# Fitting a nanobody to a helix and its neighboring loops on thioredoxin

An exposed hydrophobic patch bordered by charges sets a binder two tasks: cover the greasy side chains closely, and leave the polar groups either paired or in water. That is the problem at this site on thioredoxin from Tindallia, and the binder is a nanobody. All structures and binding outcomes here are computed, not measured.

Target sequence: MIKINTMKMWEACIEKQRIAMLYIGVTSCNVCHAMKPKIEKEMEKDPKVGIFEVNLDEIPEISGKHLVFAVPTLILFCQGKEIYRASRFIDIKELGMRLKVEVER

Starting nanobody: QVQLVETGGGSVQAGDSLTLSCAASERVSSMLALGWYRQVPGKEREPVAALIVKTGEANYADSVEGRFTISRDNAKNTMYLRMSSLKPEDTAVYYCAALRRDSSGLAPPYWGQGTQVTVSS

Backbone model:
Amino acid sequence: MIKINTMKMWEACIEKQRIAMLYIGVTSCNVCHAMKPKIEKEMEKDPKVGIFEVNLDEIPEISGKHLVFAVPTLILFCQGKEIYRASRFIDIKELGMRLKVEVER
Amino acid sequence: QVQLVETGGGSVQAGDSLTLSCAASERVSSMLALGWYRQVPGKEREPVAALIVKTGEANYADSVEGRFTISRDNAKNTMYLRMSSLKPEDTAVYYCAALRRDSSGLAPPYWGQGTQVTVSS
């Protein structure tokens, strides 16, 4: 995953990708850390998707920008528009099926 | 610790307006983000609206865009959700939320207890 360091960086990245995934966590979230490698493994199947991570400790504005008050949160975007989200209990199979549909369009 | 209390819920007819209030025990101007979520029984809480406190930028779920407005009154330590053109699908328990930094870093998000909104056709 590419780490997002600023809101400006995120705005530029989402604009450049047809399909983007944003993975949102905090430093103290053990579930966030445990889920990350599982998500990365699933995302290897779809190299056309930009995969990004953000730490709310570093960029808290993401919370108000993308309506995020639970972690982990994963959001998929197509052409800058949110098309899917999951919080806390991220279903890897559901994520994979949703990505396959959007990648194949 | 931040205490959040929602009020203003109730039963209304489709097409009506309703404003929810969320009183905070600390200054809303000191928060990083303010938000509203809702929950239908048997489903997960879903986002409705959020505010970036630093810039004043408001963002909304697609299902409520153009109908709902999040706002705040710093003097009253209160955030609001103004809901117009209400639909039966808006029936849910509404929760306010806040994100703040404390002396040890980013605190876990604070949530209110919820207020019921029921919209009849």
């Amino acid at each position: 995953m590419i780490k997002i360091n600023t809101m400006k960086m995120w705005e530029a990245c989402i604009e450049k990708q047809r399909i983007a995934m944003l993975y949102i966590g905090v430093t103290s979230c053990n579930v966030c850390h445990a889920m990350k490698p599982k998500i990365e493994k699933e995302m290897e199947k779809d190299p056309k998707v930009g995969i990004f991570e953000v730490n709310l400790d570093e960029i808290p504005e993401i919370s108000g920008k993308h309506l995020v008050f639970a972690v982990p949160t994963l959001i998929l975007f197509c052409q800058g528009k949110e098309i899917y989200r999951a919080s806390r209990f991220i279903d890897i199979k559901e994520l994979g099926m949703r990505l396959k549909v959007e990648v194949e369009r | 610790q931040v205490q959040l209390v929602e009020t203003g819920g109730g039963s209304v007819q489709a097409g009506d307006s309703l404003t929810l209030s969320c009183a905070a025990s600390e200054r809303v101007s000191s928060m990083l983000a303010l938000g509203w979520y809702r929950q239908v029984p048997g489903k997960e809480r879903e986002p409705v609206a959020a505010l970036i406190v630093k810039t004043g930028e408001a963002n909304y779920a697609d299902s409520v865009e153009g109908r709902f407005t999040i706002s705040r009154d710093n003097a009253k330590n209160t955030m609001y959700l103004r809901m117009s053109s209400l639909k039966p699908e808006d029936t849910a328990v509404y929760y306010c939320a806040a994100l703040r930094r404390d002396s040890s870093g980013l605190a876990p998000p604070y949530w209110g207890q919820g207020t019921q909104v029921t919209v009849s056709s």

Numbering runs sequentially along each chain, without an antibody scheme. At the start, binder A33, Y37, A97, P109 and W111 surround F69 in a target loop. CDR2 lies along the target helix spanning P60 to K65, and CDR3 reaches target L56 and D57. Each trial modifies the baseline, the best design so far.

## Trial 1: L106G

The predicted effect of L106G on binding is strongly negative. The CDR3 leucine packs against target L56 and D57, whereas glycine only grazes target C29 and V71. The nanobody shifts, and framework Y37 loses its hydrogen bonds to the backbone of target L67 and F69. The side chain probably helps hold the pose.

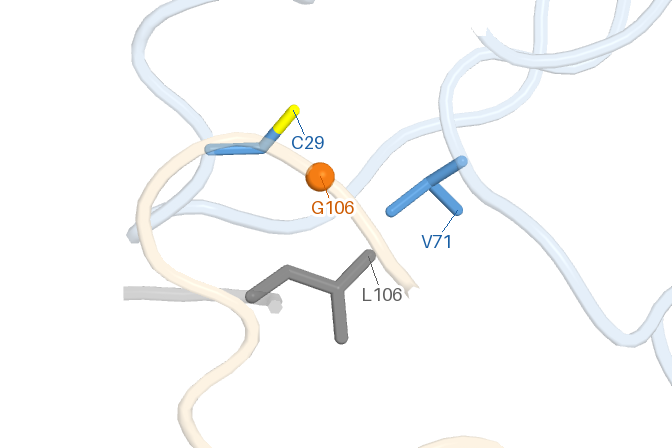
L106G near target C29 and V71, with the old binder laid onto the new pose; old side chains are gray, new ones orange and target residues blue. In every panel, a dashed line is a polar contact in that particular model; the description keeps to bonds found in a majority of the models.

## Trial 2: I52V/K54R

When I52V/K54R is introduced into the baseline, predicted binding is greatly weakened. In CDR2, I52 lies across target E61, G64 and K65, and K54 forms a salt bridge with target E61. Both replacements pack on target P60 instead. Arginine keeps the charge but not the salt bridge, and valine has less reach; either could be responsible.

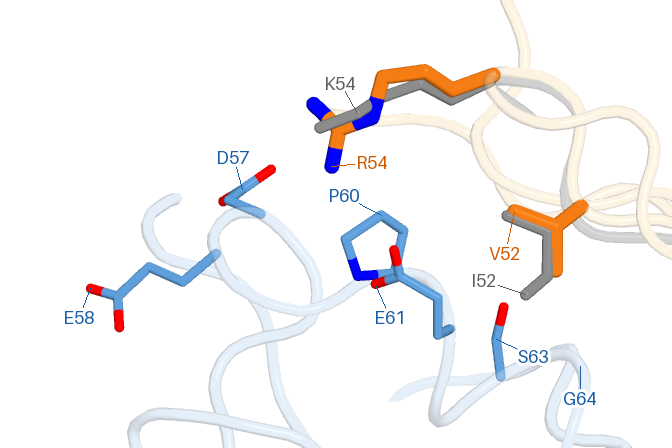
I52V/K54R near target P60, E61 and G64, with the old binder laid onto the new pose.

## Trial 3: L51A/L99I

Should L51A/L99I be adopted, the target is expected to be held about as tightly. Position 51 in CDR2 hardly meets target G64 with either side chain. In CDR3, isoleucine packs on target F69, which L99 only skims. Both positions stay aliphatic, and the baseline stands.

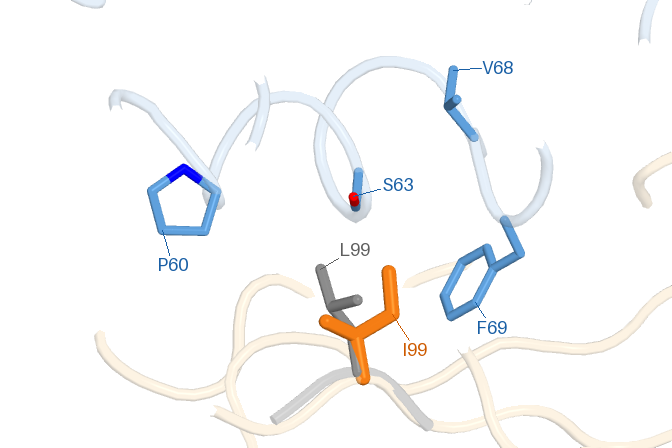
L99I with target P60, S63, V68 and F69.

## Trial 4: L32F/N59E

According to the structural model, L32F/N59E sharply decreases binding. In the baseline, L32 in CDR1 rests on target P60, while N59 in CDR2 hydrogen-bonds to the backbone of target G64. Glutamate cannot donate a hydrogen bond as the amide can, and phenylalanine needs more room, but the variant has no reliable pose in which to check either idea.

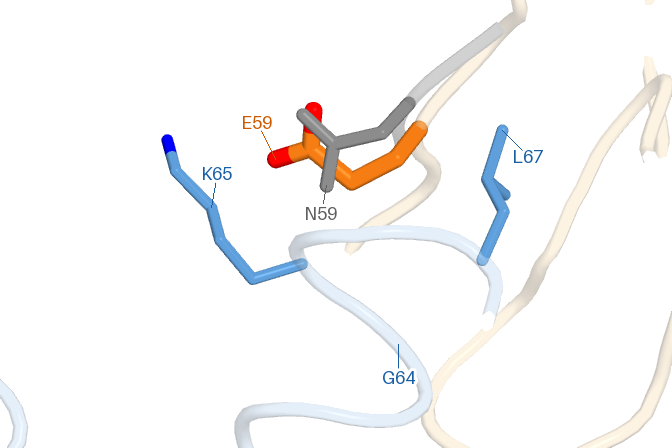
N59E with target G64, K65 and L67.

## Trial 5: L99F

It seems from the prediction that L99F is highly unfavorable to binding. Leucine only brushes target P60, S63 and F69, which might suggest a gap to fill, yet with phenylalanine the complex cannot be placed with confidence. Since the pair containing isoleucine is tolerated, the ring's size or shape is the likely problem.

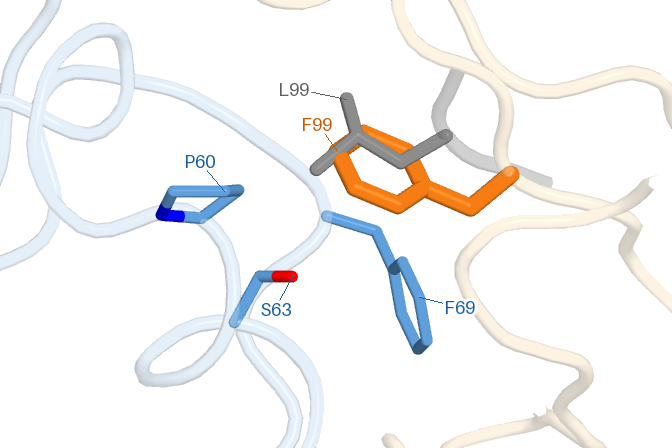
L99F with target P60, S63 and F69.

## Trial 6: G35W/N59L

The G35W/N59L variant is predicted to bind far worse. G35 in CDR1 sits at the edge of target F69, where tryptophan adds considerable bulk, and leucine cannot reproduce N59's hydrogen bond to target G64. No dependable pose emerges to distinguish crowding from the lost polar contact.

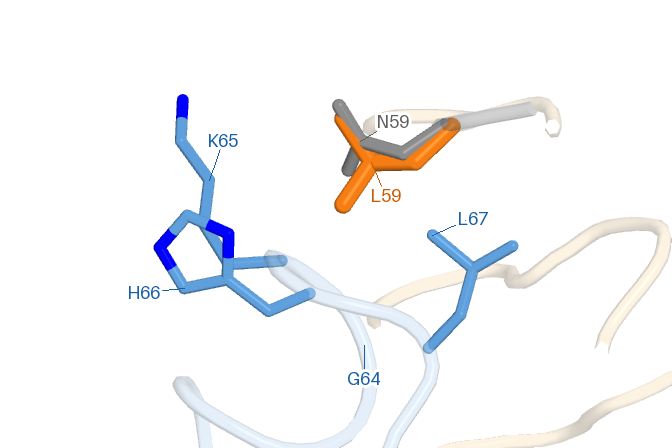
N59L near target G64, K65 and L67, with the variant laid onto the earlier design's pose.

## Trial 7: N59Q/L106F

The computed effect of N59Q/L106F is strongly negative, and the pose is uncertain. Glutamine keeps the amide that faces target G64 but carries it farther out. Phenylalanine puts a rigid ring where leucine meets target L56 and D57. Both preserve the general chemistry, so geometry may be at fault in either place.

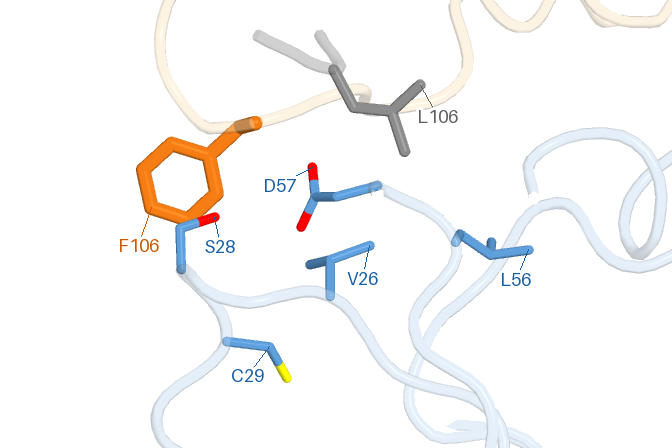
L106F near target V26, L56 and D57, with the variant laid onto the earlier design's pose.

## Trial 8: A33V/A97F

With A33V/A97F in the baseline, predicted binding improves. In CDR1, A33 contacts target S63 and F69, while valine lies against target S63 and G64, where the absent side chain lets it approach the helix. In CDR3, F97 retains alanine's contact with target F69.

Binder P47 and A50 now also pack on that ring, and binder E44 forms a salt bridge with target R88, although Y37 loses its hydrogen bonds to the target backbone. Closer nonpolar packing plausibly outweighs the loss. Both substitutions are carried forward.

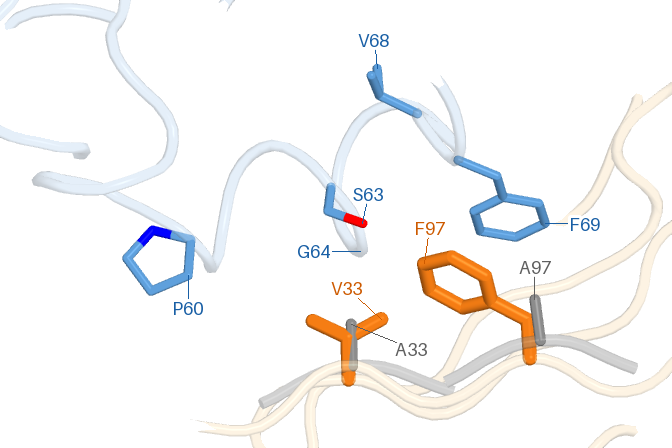
A33V/A97F with target S63, G64 and F69.

## Trial 9: L106Y

Should L106Y be adopted here, the target is expected to be held much more weakly. Tyrosine keeps leucine's contact with target L56 but trades target D57 for V26 and F69, and the salt bridge from binder E44 to target R88 disappears. The ring may be disturbing this baseline's arrangement around target F69.

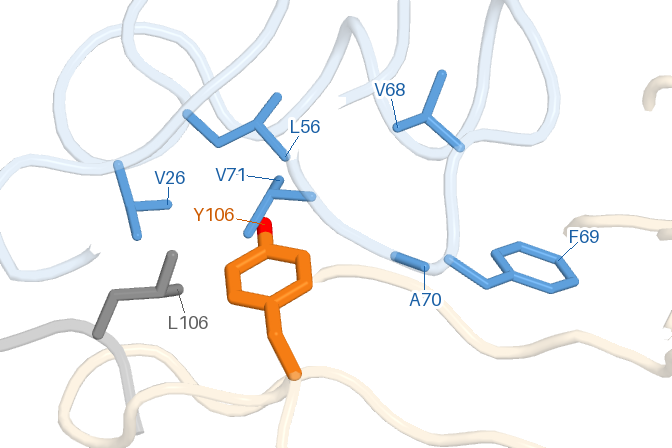
L106Y near target V26, L56 and F69, with the old binder laid onto the new pose.

## Trial 10: F97A/L106Y/P109F

In the model, F97A/L106Y/P109F increases binding. P109 in CDR3 has no stable contact in the baseline, but phenylalanine spreads across target L56, V68, F69 and A70, a nonpolar surface well suited to a ring. The restored A97 still touches target F69. Y106 now packs on target T27 and D57, and the backbone of binder A107 hydrogen-bonds to that aspartate.

The tyrosine that fares badly in trial 9 thus works with different neighbors, perhaps because F109 occupies the hydrophobic patch and leaves it the polar rim. All three substitutions enter the baseline, with no way to apportion the credit.

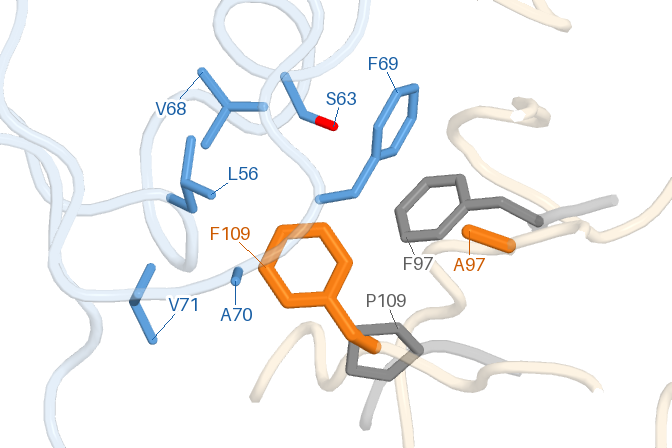
P109F and F97A with target L56, V68, F69 and A70.

## Trial 11: I52V/Y106G/F109P

I52V/Y106G/F109P appears highly unfavorable to predicted binding. V52 leaves target E61 and G64 for P60, G106 gives up target T27 and D57, and P109 keeps only target A70 of the ring's partners. With side chains trimmed in both CDR2 and CDR3, the nanobody shifts, and V33 loses its place on the target helix.

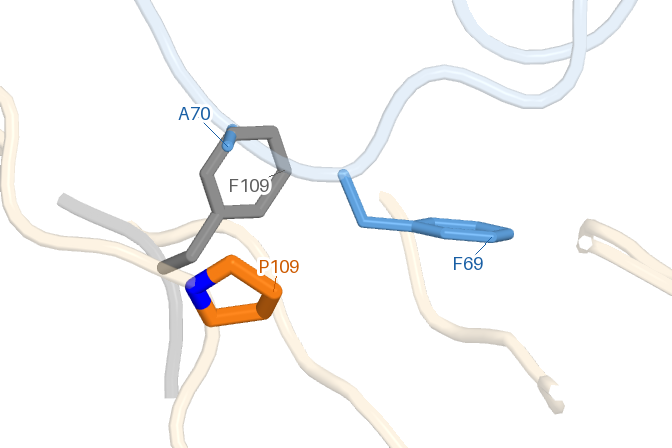
F109P near target F69 and A70, with the old binder laid onto the new pose.

## Trial 12: L32A/R101K

The L32A/R101K variant is predicted to bind about the same. Alanine still reaches target P60, and in CDR3 lysine preserves arginine's hydrogen bond to the backbone of target D57. Binder Y106 loses its packing on target T27 and D57 without evident cost, suggesting that those contacts are secondary. The baseline is retained.

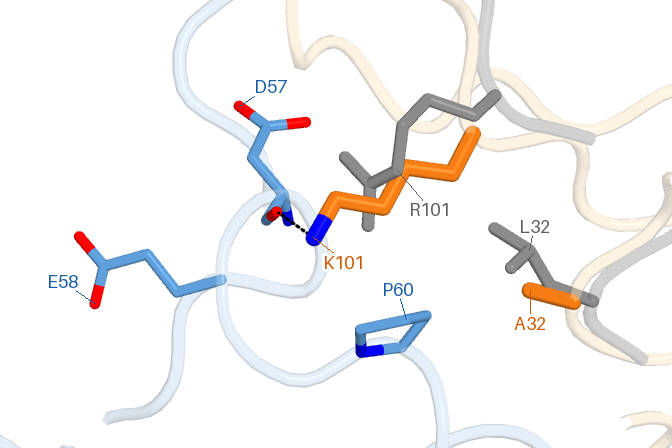
R101K and L32A with target D57, E58 and P60.

## Trial 13: K54S

The predicted effect of K54S is neutral, so it is not kept. In this baseline K54 no longer holds its original salt bridge to target E61, and serine makes no lasting contact either. There is apparently little here to lose.

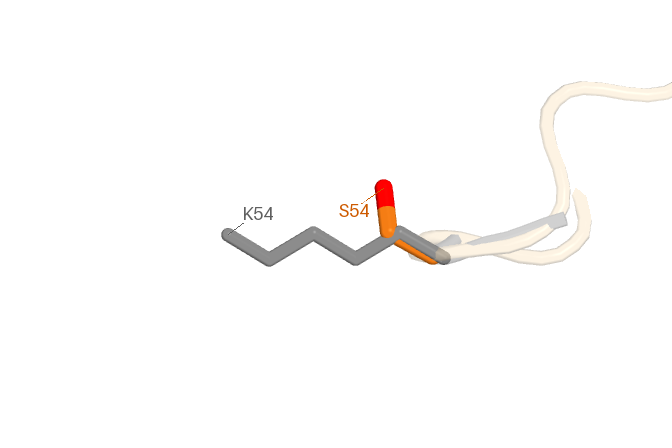
K54S, with no target residue close enough to be drawn.

## Trial 14: P108E

When P108E is introduced, computed binding improves, and the glutamate is carried forward. Neither residue has a steady contact with the target, but nearby in CDR3, L99 and A107 gain packing on target L56. Removing proline's backbone constraint may let the loop settle closer, though the contacts do not establish that mechanism.

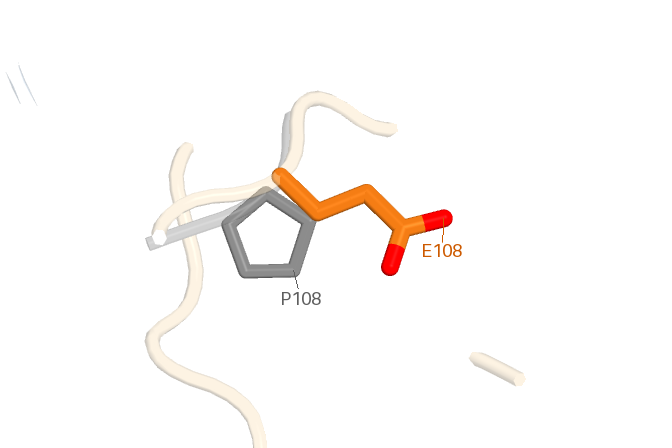
P108E, with no target residue near enough to be shown.

## Trial 15: G105L/Y106H/F109S

Should G105L/Y106H/F109S be adopted, the expected hold on the target is weaker. G105 in CDR3 grazes target D57, whereas leucine finds no steady partner. Histidine keeps tyrosine's contact with target D57 but not T27. Serine replaces the broad packing of F109 with a hydrogen bond to the backbone of target F69, and binder Y37 regains its bonds to the same loop. These polar gains seem insufficient to offset the lost packing.

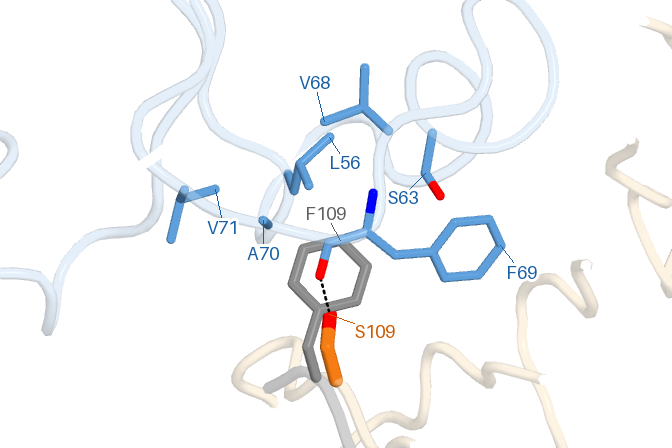
F109S with target L56, V68, F69 and A70.

## Trial 16: G105L/F109L

According to the model, G105L/F109L decreases binding. L105 again has no stable target contact. L109 packs on target F69, A70 and V71 but misses L56 and V68, which phenylalanine covers. The ring may fit better, although losing glycine's flexibility could explain both this result and the previous one.

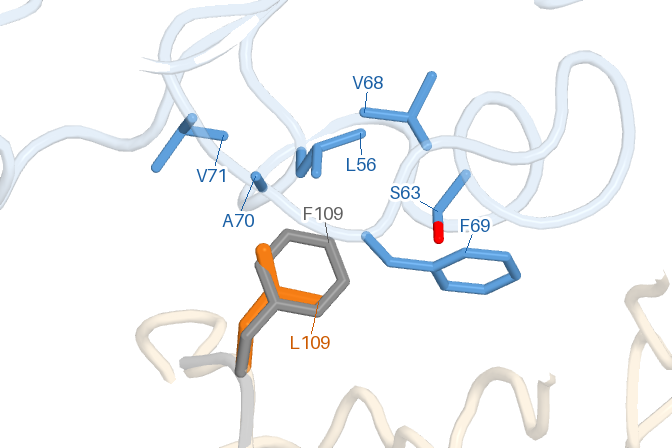
F109L with target L56, V68, F69, A70 and V71.

## Trial 17: N59G/L99D

It seems that N59G/L99D is very unfavorable to predicted binding, with no trustworthy pose. Glycine removes the amide that bonds to target G64. Aspartate puts a charge where leucine now packs on target L56 and P60, surfaces that cannot compensate it for lost water. Either change could do the damage.

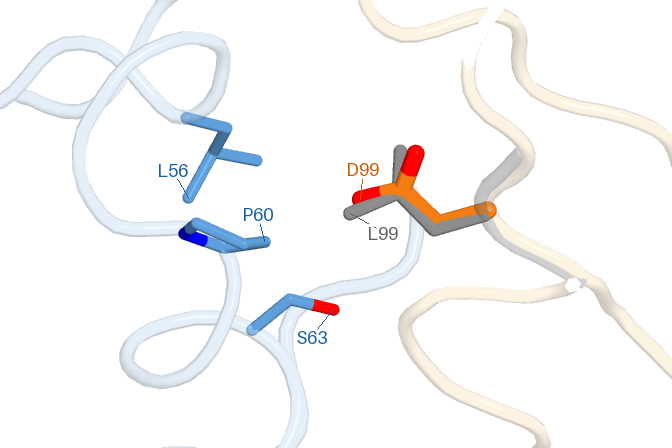
L99D near target L56, P60 and S63, with the variant laid onto the earlier design's pose.

## Trial 18: E57W/F109L

The E57W/F109L variant is predicted to bind much worse and has no well-defined pose. Tryptophan cannot maintain the salt bridge from binder E57 in CDR2 to target K65, and leucine replaces the ring on the hydrophobic patch. L109 is compatible with a pose in trial 16, so suspicion falls on E57W or on the combination.

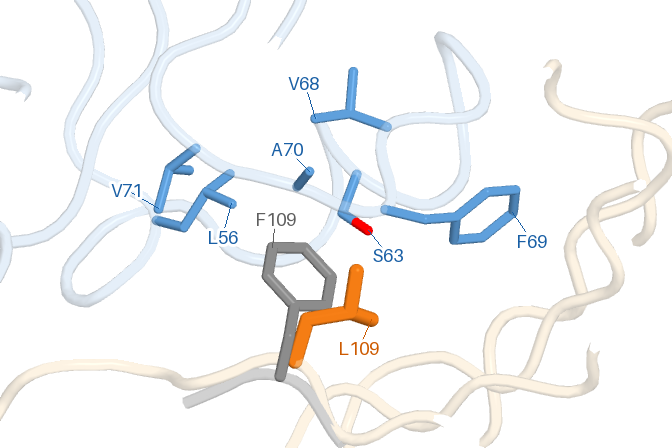
F109L near target L56, V68, F69 and A70, with the variant laid onto the earlier design's pose.

## Trial 19: I52V/F109P

The modelled effect of I52V/F109P is strongly negative. Valine only skims target E61 and G64, where isoleucine packs, and proline retains just target F69 of the ring's contacts. The salt bridge from binder E57 to target K65 also goes. Y106 is present this time, so it evidently cannot make up for these losses.

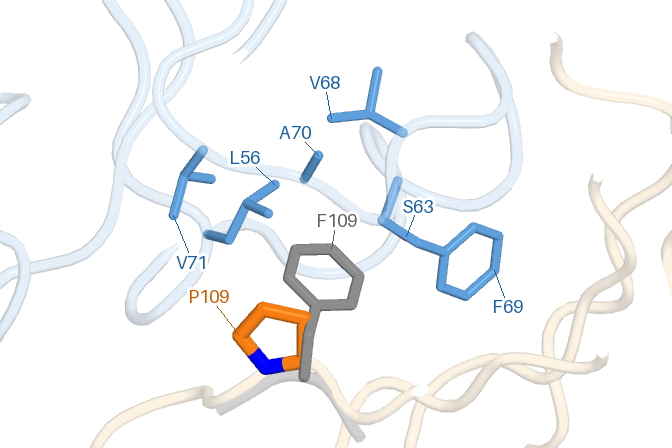
F109P with target L56, V68, F69 and A70.

## What this target wants

The best design is the one from trial 14, carrying A33V/L106Y/P108E/P109F relative to the start. It has a confidently modelled interface and is predicted to bind far better than the starting nanobody.

Final nanobody: QVQLVETGGGSVQAGDSLTLSCAASERVSSMLVLGWYRQVPGKEREPVAALIVKTGEANYADSVEGRFTISRDNAKNTMYLRMSSLKPEDTAVYYCAALRRDSSGYAEFYWGQGTQVTVSS

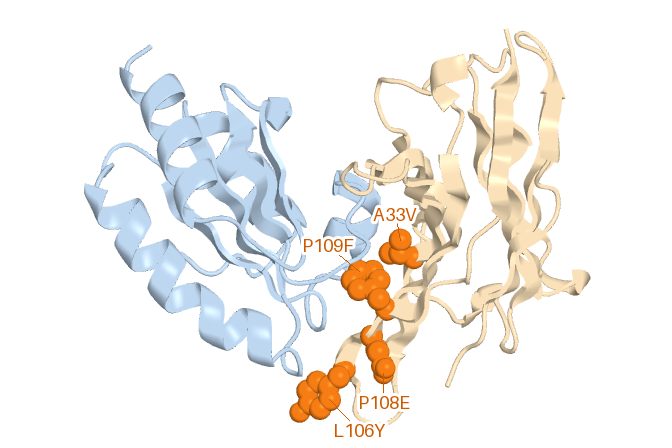
The final complex, with the target pale blue, the binder pale orange and side chains that differ from the start as orange spheres.

The predictions favor broad nonpolar coverage of target F69 and its neighbors. Binder Y37, P47, A50 and A97 surround that ring, while phenylalanine at 109 extends to target L56, V68 and A70. Alongside it, they favor an aliphatic residue at 99 and glutamate over proline at 108. Tyrosine at 106 is favored only in the company of A97 and F109.

Along the target helix, the favored designs have compact V33 and the reach of I52, with N59 bonding to target G64 and E57 pairing with target K65. At target D57, either arginine or lysine at binder 101 supplies the backbone hydrogen bond. Positions 32, 51 and 54 tolerate smaller side chains in the settings tried.

The predictions argue against phenylalanine at 99 and glycine at 106, each harmful alone. They also disfavor every variant that shortens I52, replaces N59, E57 or F109, enlarges G35 or G105, or charges position 99, though these changes come only in combinations. Added bulk is favored where the loop can lay it on open hydrophobic surface while keeping the polar contacts at the rim.